Side-chain replacements in a nanobody against a Caulobacteraceae response regulator

The target is a response regulator from Caulobacteraceae, possibly a single domain of it: MDLCIDPQDYRPEMLQPATEGSLLQVLLVEDDDADAYLISEVLMRDPRVGVIRRARDGVEALEMIDEGRAPPHLAIIDLHMPRKNGFSLLLELSVRPISGCALAVLTSSVADADAIRSKLRGANYYLTKPVAMASLAVALSDLITDVIS

The starting nanobody, numbered sequentially along its chain, is: QVQLQESGGGLVQPGGSLRLSCAASGRTLSFSTEGWFRQAPGKGREFVASILVPFGIIDYTDSVKGRFTISRDNAKNTMYLQMNNLKPEDTATYYCARSFNFQNPKEASPYRHWGQGTQVTVSS

This is the structural model for those sequences.
Amino acid sequence: MDLCIDPQDYRPEMLQPATEGSLLQVLLVEDDDADAYLISEVLMRDPRVGVIRRARDGVEALEMIDEGRAPPHLAIIDLHMPRKNGFSLLLELSVRPISGCALAVLTSSVADADAIRSKLRGANYYLTKPVAMASLAVALSDLITDVIS
Amino acid sequence: QVQLQESGGGLVQPGGSLRLSCAASGRTLSFSTEGWFRQAPGKGREFVASILVPFGIIDYTDSVKGRFTISRDNAKNTMYLQMNNLKPEDTATYYCARSFNFQNPKEASPYRHWGQGTQVTVSS
Repeated sequence: MDLCIDPQDYRPEMLQPATEGSLLQVLLVEDDDADAYLISEVLMRDPRVGVIRRARDGVEALEMIDEGRAPPHLAIIDLHMPRKNGFSLLLELSVRPISGCALAVLTSSVADADAIRSKLRGANYYLTKPVAMASLAVALSDLITDVIS
Repeated sequence: QVQLQESGGGLVQPGGSLRLSCAASGRTLSFSTEGWFRQAPGKGREFVASILVPFGIIDYTDSVKGRFTISRDNAKNTMYLQMNNLKPEDTATYYCARSFNFQNPKEASPYRHWGQGTQVTVSS
């Protein structure tokens, strides 16, 4: 669960994007266990990442966000999930108080329409899953660099 | 990691034309917003035009619509701003910028990568 359950610890200024000197809180929304493992391994090796939480689908992701005292700094979202897909999740997040949380799509889809739809639903970033592990590490490192800038 | 270099600025008479270029190098995400901003002396940076890569969705500030055209050569990783019918009000330092964040393309804050600027002066 989230670290803060006291309402007095919840302040608007604490919802701002990650800054230098703080560690990122990452929500990974990924139904595929193998992909979640690989993505988590890469993220855990980045010294700028503090906490990684995994939701298996959009329903679980929304429950975690609705129960938390503060949104994550970065949500990494797969588009193709069985119950609530990534597009539906993006739309639901667009109406929630998640200011300071960057929304990044990381998906195997290569369709331009999926990237455009993600943008229209509030995604900040859109990445296609690379084939190679080294390419995944570079892509996630570049994403984190841009988020904390 | 991302480096941007503007070129093509200069001094022109009212009604003249200039073409600005912005060459980008370094590592990049697959999708980005590229923009032109300008800054006149004593003023903040003002949005001029943007293009969403690779889809080609374009925005302009109202004062340049019909006179300026943004375009991109994807093979050269170079963005252009064709500026026609230039007016003294267009006098400014022009900056190219890139954002990997899709949102708010008309605002400067999402753009994390900036060129050093090129001067455009329009005077008789």

Nothing here is measured by experiment; all structures and effects on binding are computational predictions.

The first trial makes the replacement Q103->N in the binder's CDR3. The glutamine hydrogen-bonds to the backbone of target K119 and A123 and rests against target G122 and N124. Here the replacement is predicted to lower binding sharply, and the starting design remains the template, the best design so far. The variant cannot be placed reliably on the target. Asparagine keeps the amide but is one methylene shorter, perhaps too short to reach that backbone.

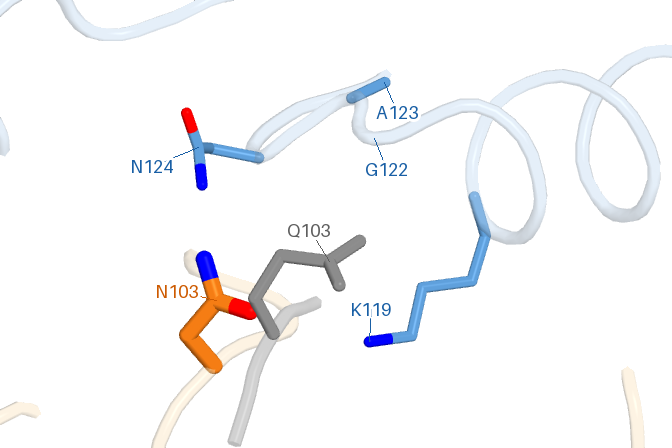
Q103->N, with the old side chain gray, the new one orange, and target K119, G122, A123 and N124 blue. Only one of the repeated predictions is pictured each time, with dashes for its possible hydrogen bonds; a bond that most other predictions lack is treated as absent in the text.

Next is F55->V in CDR2, where the phenylalanine lies against D112, A115 and I116 of a target helix. Probably, this leaves the binder holding the target more tightly, as modelled, and the variant becomes the template. Valine keeps target D112 and I116, while binder I57 reaches target I116 and binder S30 gains hydrogen bonds to target T128. The smaller side chain may let the neighboring loops settle closer.

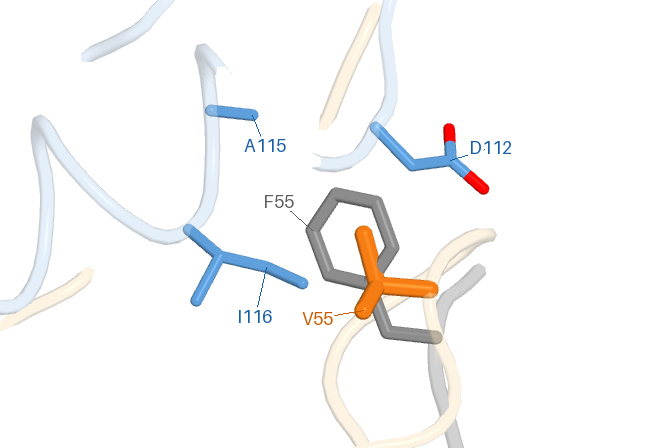
F55->V with target D112, A115 and I116.

F102->I alters a CDR3 residue whose ring touches target A115, K119, N124 and Y126 and whose backbone hydrogen-bonds to target K119 and N124. Should it be made, recognition is predicted to improve, so it joins the template. Isoleucine keeps those backbone bonds and sits against target K119, A123 and N124. Some hydrogen bonds elsewhere lapse, but binder F31 now pairs backbone to backbone with target Y126. Removing bulk seems to ease the approach to the target's strand.

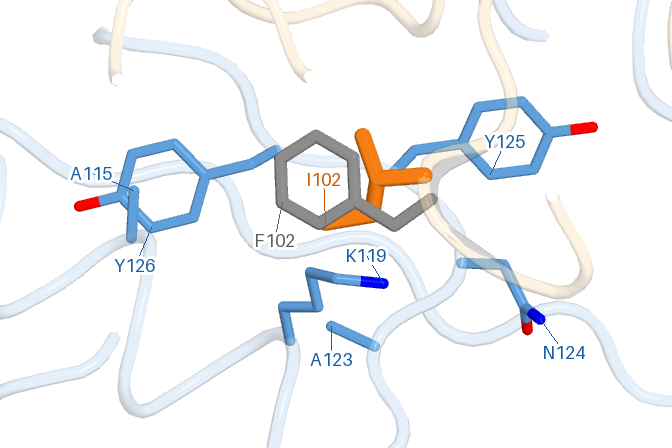
F102->I with target A115, K119, A123, N124 and Y126.

In CDR1, L29->F replaces a leucine that touches target L127. Here predicted binding holds steady, and the template is unchanged. The ring also reaches target Y125, D142 and L143, and binder S30 regains a hydrogen bond to target T128. However, binder F31 loses its backbone pairing with target Y126, and such losses may cancel the gains.

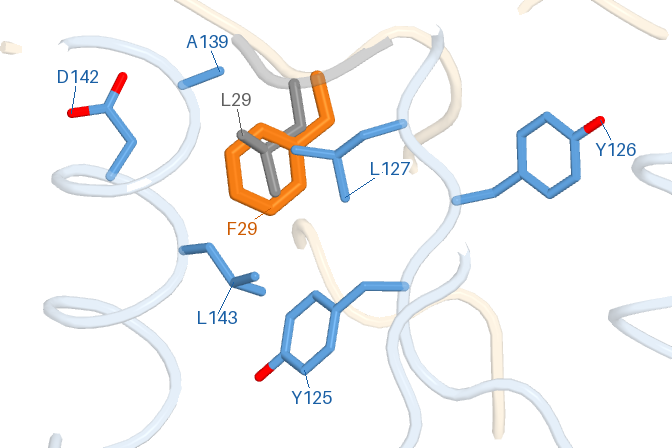
L29->F with target Y125, L127, D142 and L143.

Nearby, F31->I changes the residue that meets target A115 and Y126 and pairs with the Y126 backbone. The modelled binder probably grips the target more tightly, and the replacement is carried forward. Isoleucine preserves these interactions, while binder L52 slips away from target K119. The contacts do not explain the gain, though isoleucine's preference for extended backbone conformations may help.

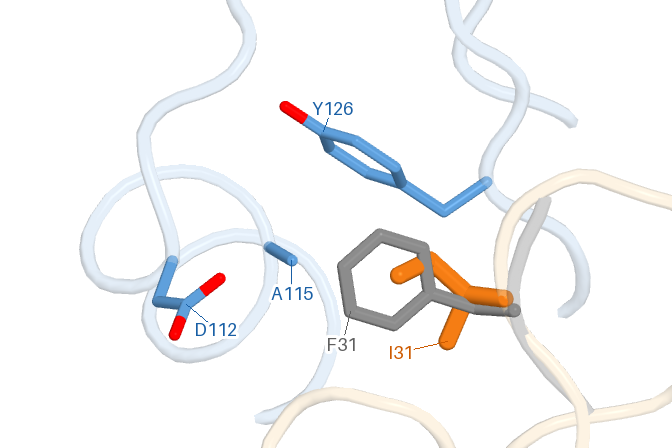
F31->I with target A115 and Y126.

The next trial combines N101->R and R112->K in CDR3. The asparagine touches target N124, while the arginine forms a salt bridge with target D146 and hydrogen-bonds to the backbone of target S149. Should both be made, recognition is expected to improve, and both enter the template. Binder R101 lies along target Y125, hydrogen-bonds to it and takes over the bridge to D146, which binder K112 only grazes. Position 101 may be the better place for that charge, but neither replacement is tested alone.

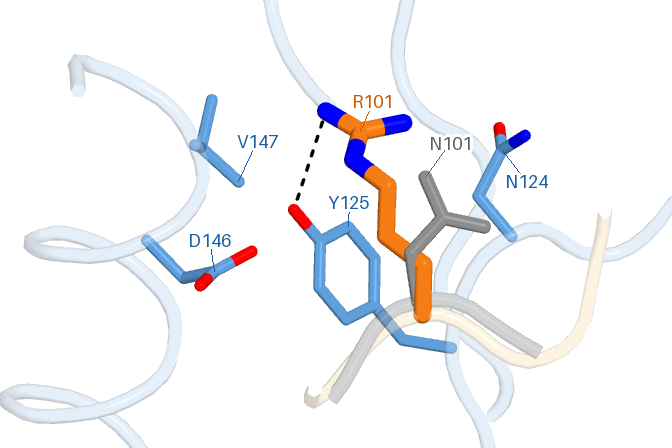
N101->R with target N124, Y125, D146 and V147.

F100->L removes a CDR3 ring that rests on target Y125 and D146. Here computed binding stays about level, and the template keeps phenylalanine. Leucine holds both partners and adds target D142, while CDR1 contacts shift and binder R27 loses its salt bridge to D142. A nonpolar side chain apparently serves here without being aromatic.

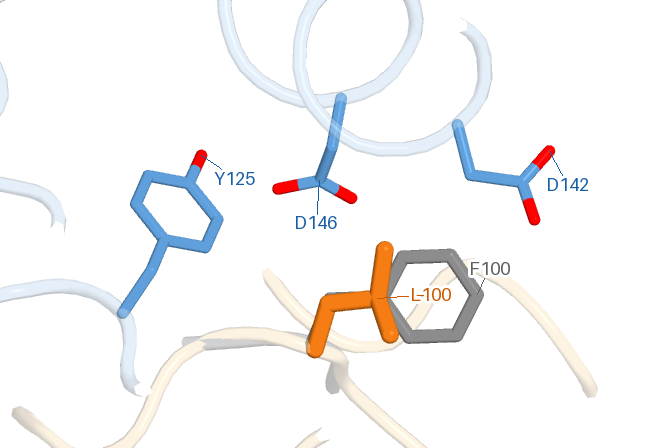
F100->L with target Y125, D142 and D146.

Q103->L returns to the glutamine that bonds to the backbone of target K119 and A123 beside G122. This probably leaves the binder far more weakly attached, according to the prediction, and is discarded. Leucine finds no lasting contact and cannot hydrogen-bond through its side chain. Together with the asparagine result, this suggests that the site needs both a polar tip and enough length to deliver it.

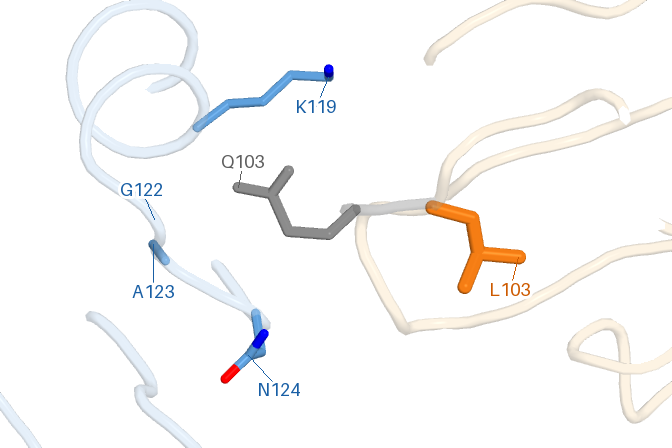
Q103->L with target K119, G122, A123 and N124.

R27->K changes the CDR1 arginine that touches target V138 and forms a salt bridge with target D142. Should it be made, predicted recognition continues essentially unaltered, and the template stands. Lysine makes no persistent contact, but binder L29 trades target Y125 and L127 for P130, S135 and a backbone bond with T128. The loop seems able to compensate for the missing bridge.

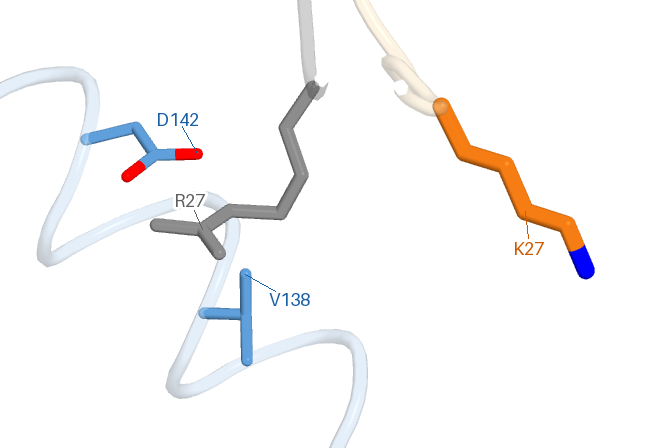
R27->K with target V138 and D142.

L29->F is tried again on the present template, where the leucine touches target Y125 and L127. Here too it keeps expected binding steady and is not adopted. The ring adds target D142 and L143, and binder S30 gains a hydrogen bond to target T128. Nothing is lost this time, so the contacts leave the lack of benefit unexplained.

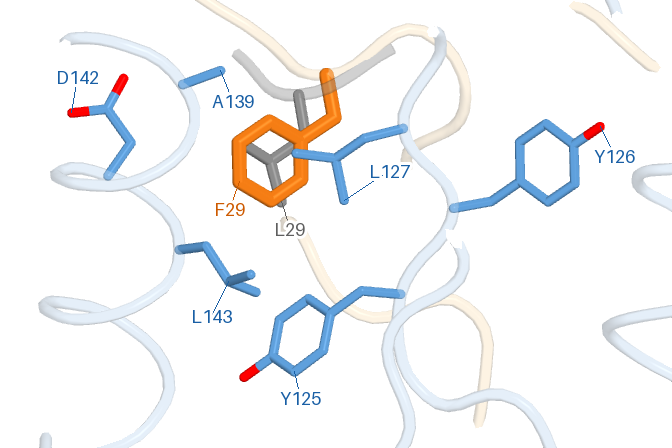
L29->F in the later template, with target Y125, L127, D142 and L143.

In CDR2, I57->E replaces an isoleucine lying against target I116 and K119. Probably, the modelled binder holds on about as tightly, so isoleucine stays. Glutamate forms a salt bridge with K119, but the nonpolar contact disappears, as does the bond from the binder I102 backbone to K119. The exchange appears roughly even.

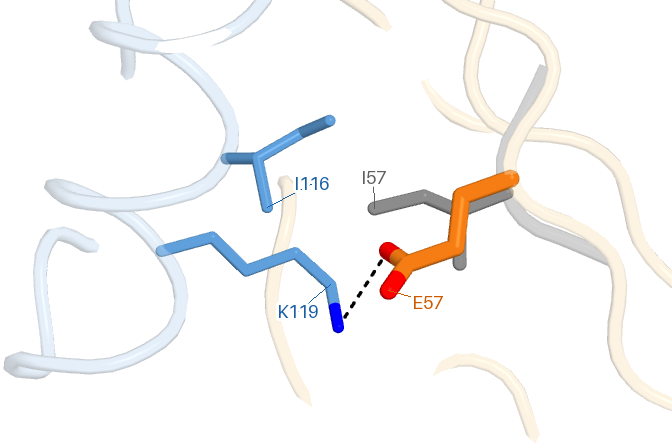
I57->E with target I116 and K119.

I57->L puts an isomer in place of the same isoleucine beside target I116 and K119. Should it be made, recognition is predicted to remain much the same, and the template does not change. Leucine touches only K119, suggesting that this position's contact with I116 contributes little.

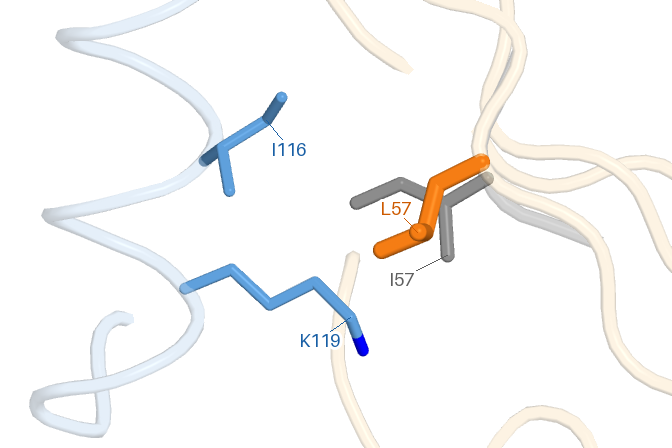
I57->L with target I116 and K119.

R101->K alters the CDR3 arginine that lies along target Y125, hydrogen-bonds to it and pairs with target D146. Here computed binding holds level, and arginine is retained. Lysine reproduces these interactions, although binder Q103 loses touch with target G122. Either long, positively charged side chain seems adequate.

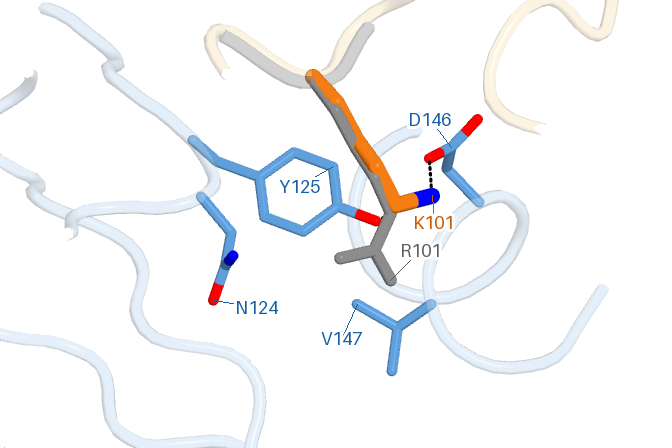
R101->K with target Y125 and D146.

I57->D brings a short acid to the position where isoleucine meets target I116 and K119. The predicted grip is probably just as tight, and the template stays. Like glutamate, aspartate forms a salt bridge with K119 while the binder I102 backbone loses its bond to that lysine. The target's lysine may simply be trading partners.

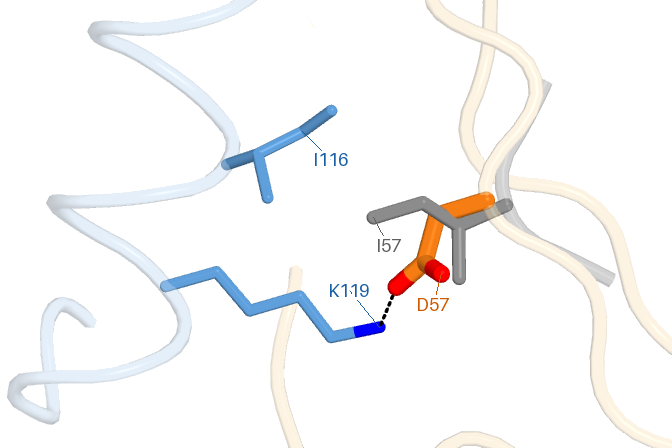
I57->D with target I116 and K119.

S30->V changes a CDR1 serine that touches target L127 and hydrogen-bonds to the backbone of target T128. Should it be made, recognition is expected to deteriorate, so serine is kept. Valine only brushes T128, and binder L29 loses target Y125. The likely cause is the missing hydroxyl, perhaps compounded by a branched side chain crowding the strand.

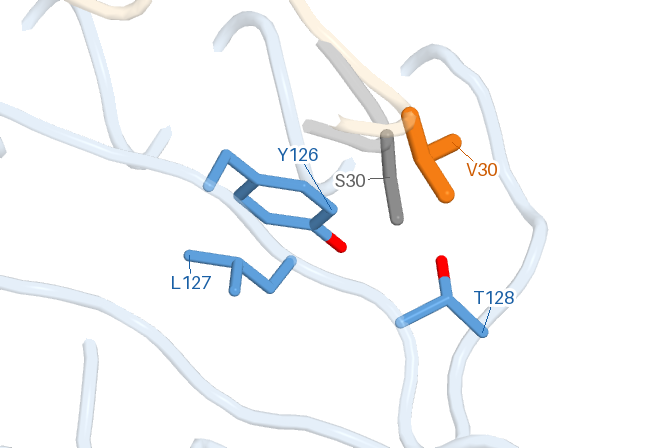
S30->V with target Y126, L127 and T128.

R101->Y puts an aromatic ring in place of the arginine that engages target Y125 and D146. Here predicted binding falls steeply, and the replacement is dropped. Tyrosine touches target Y125 and hydrogen-bonds to target N124 but cannot form the salt bridge to D146. Binder R27 also loses target V138 and D142. Since lysine is tolerated, the positive charge probably matters, although the ring's shape may also interfere.

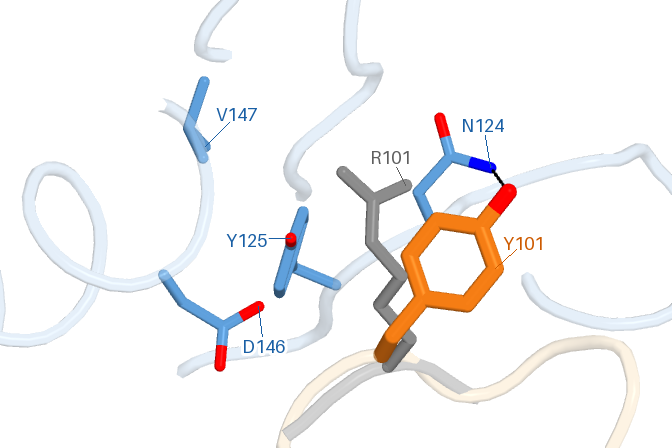
R101->Y with target N124, Y125 and D146.

S30->R and I102->E are made together. The CDR1 serine meets target L127 and the T128 backbone, while the CDR3 isoleucine nestles against target K119, A123 and N124, with backbone bonds to K119 and N124. Probably, the pair leaves the binder far weaker, as computed, and the template is kept. No dependable binding arrangement emerges. Either charged side chain could disturb a close fit, and their effects cannot be separated.

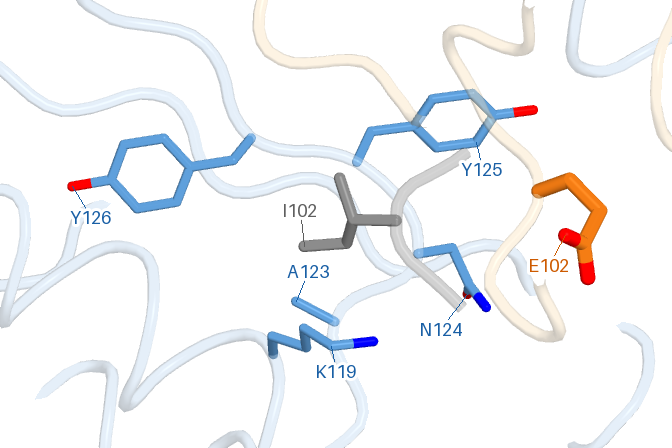
I102->E, laid onto the template's pose, with target K119, A123, N124, Y125 and Y126.

The best design carries F31->I, F55->V, N101->R, F102->I and R112->K. It has a confidently modelled interface and is predicted to bind far better than the starting nanobody.

Its sequence is: QVQLQESGGGLVQPGGSLRLSCAASGRTLSISTEGWFRQAPGKGREFVASILVPVGIIDYTDSVKGRFTISRDNAKNTMYLQMNNLKPEDTATYYCARSFRIQNPKEASPYKHWGQGTQVTVSS

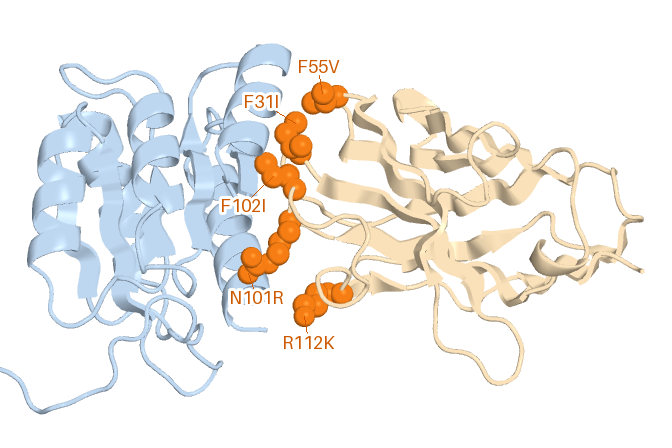
The final complex, with the target pale blue, the binder pale orange and side chains that differ from the start as orange spheres.

For this target, the predictions favor a binder that hydrogen-bonds to the backbone from K119 through the adjoining loop and strand to T128. Binder position 103 calls for glutamine's reach and amide, and position 30 for a small polar residue such as serine. Positions 31 and 102, which pair with the target's backbone, and position 55, against target I116, favor compact branched aliphatic side chains over phenylalanine. Position 101 favors arginine or lysine, lying along target Y125 to reach D146.

The predictions are more permissive elsewhere: leucine or phenylalanine at binder positions 29 and 100, arginine or lysine at 27, and an aliphatic or acidic residue at 57. They argue against a shorter or nonpolar side chain at 103, valine at 30, tyrosine at 101, and the combination of arginine at 30 with glutamate at 102.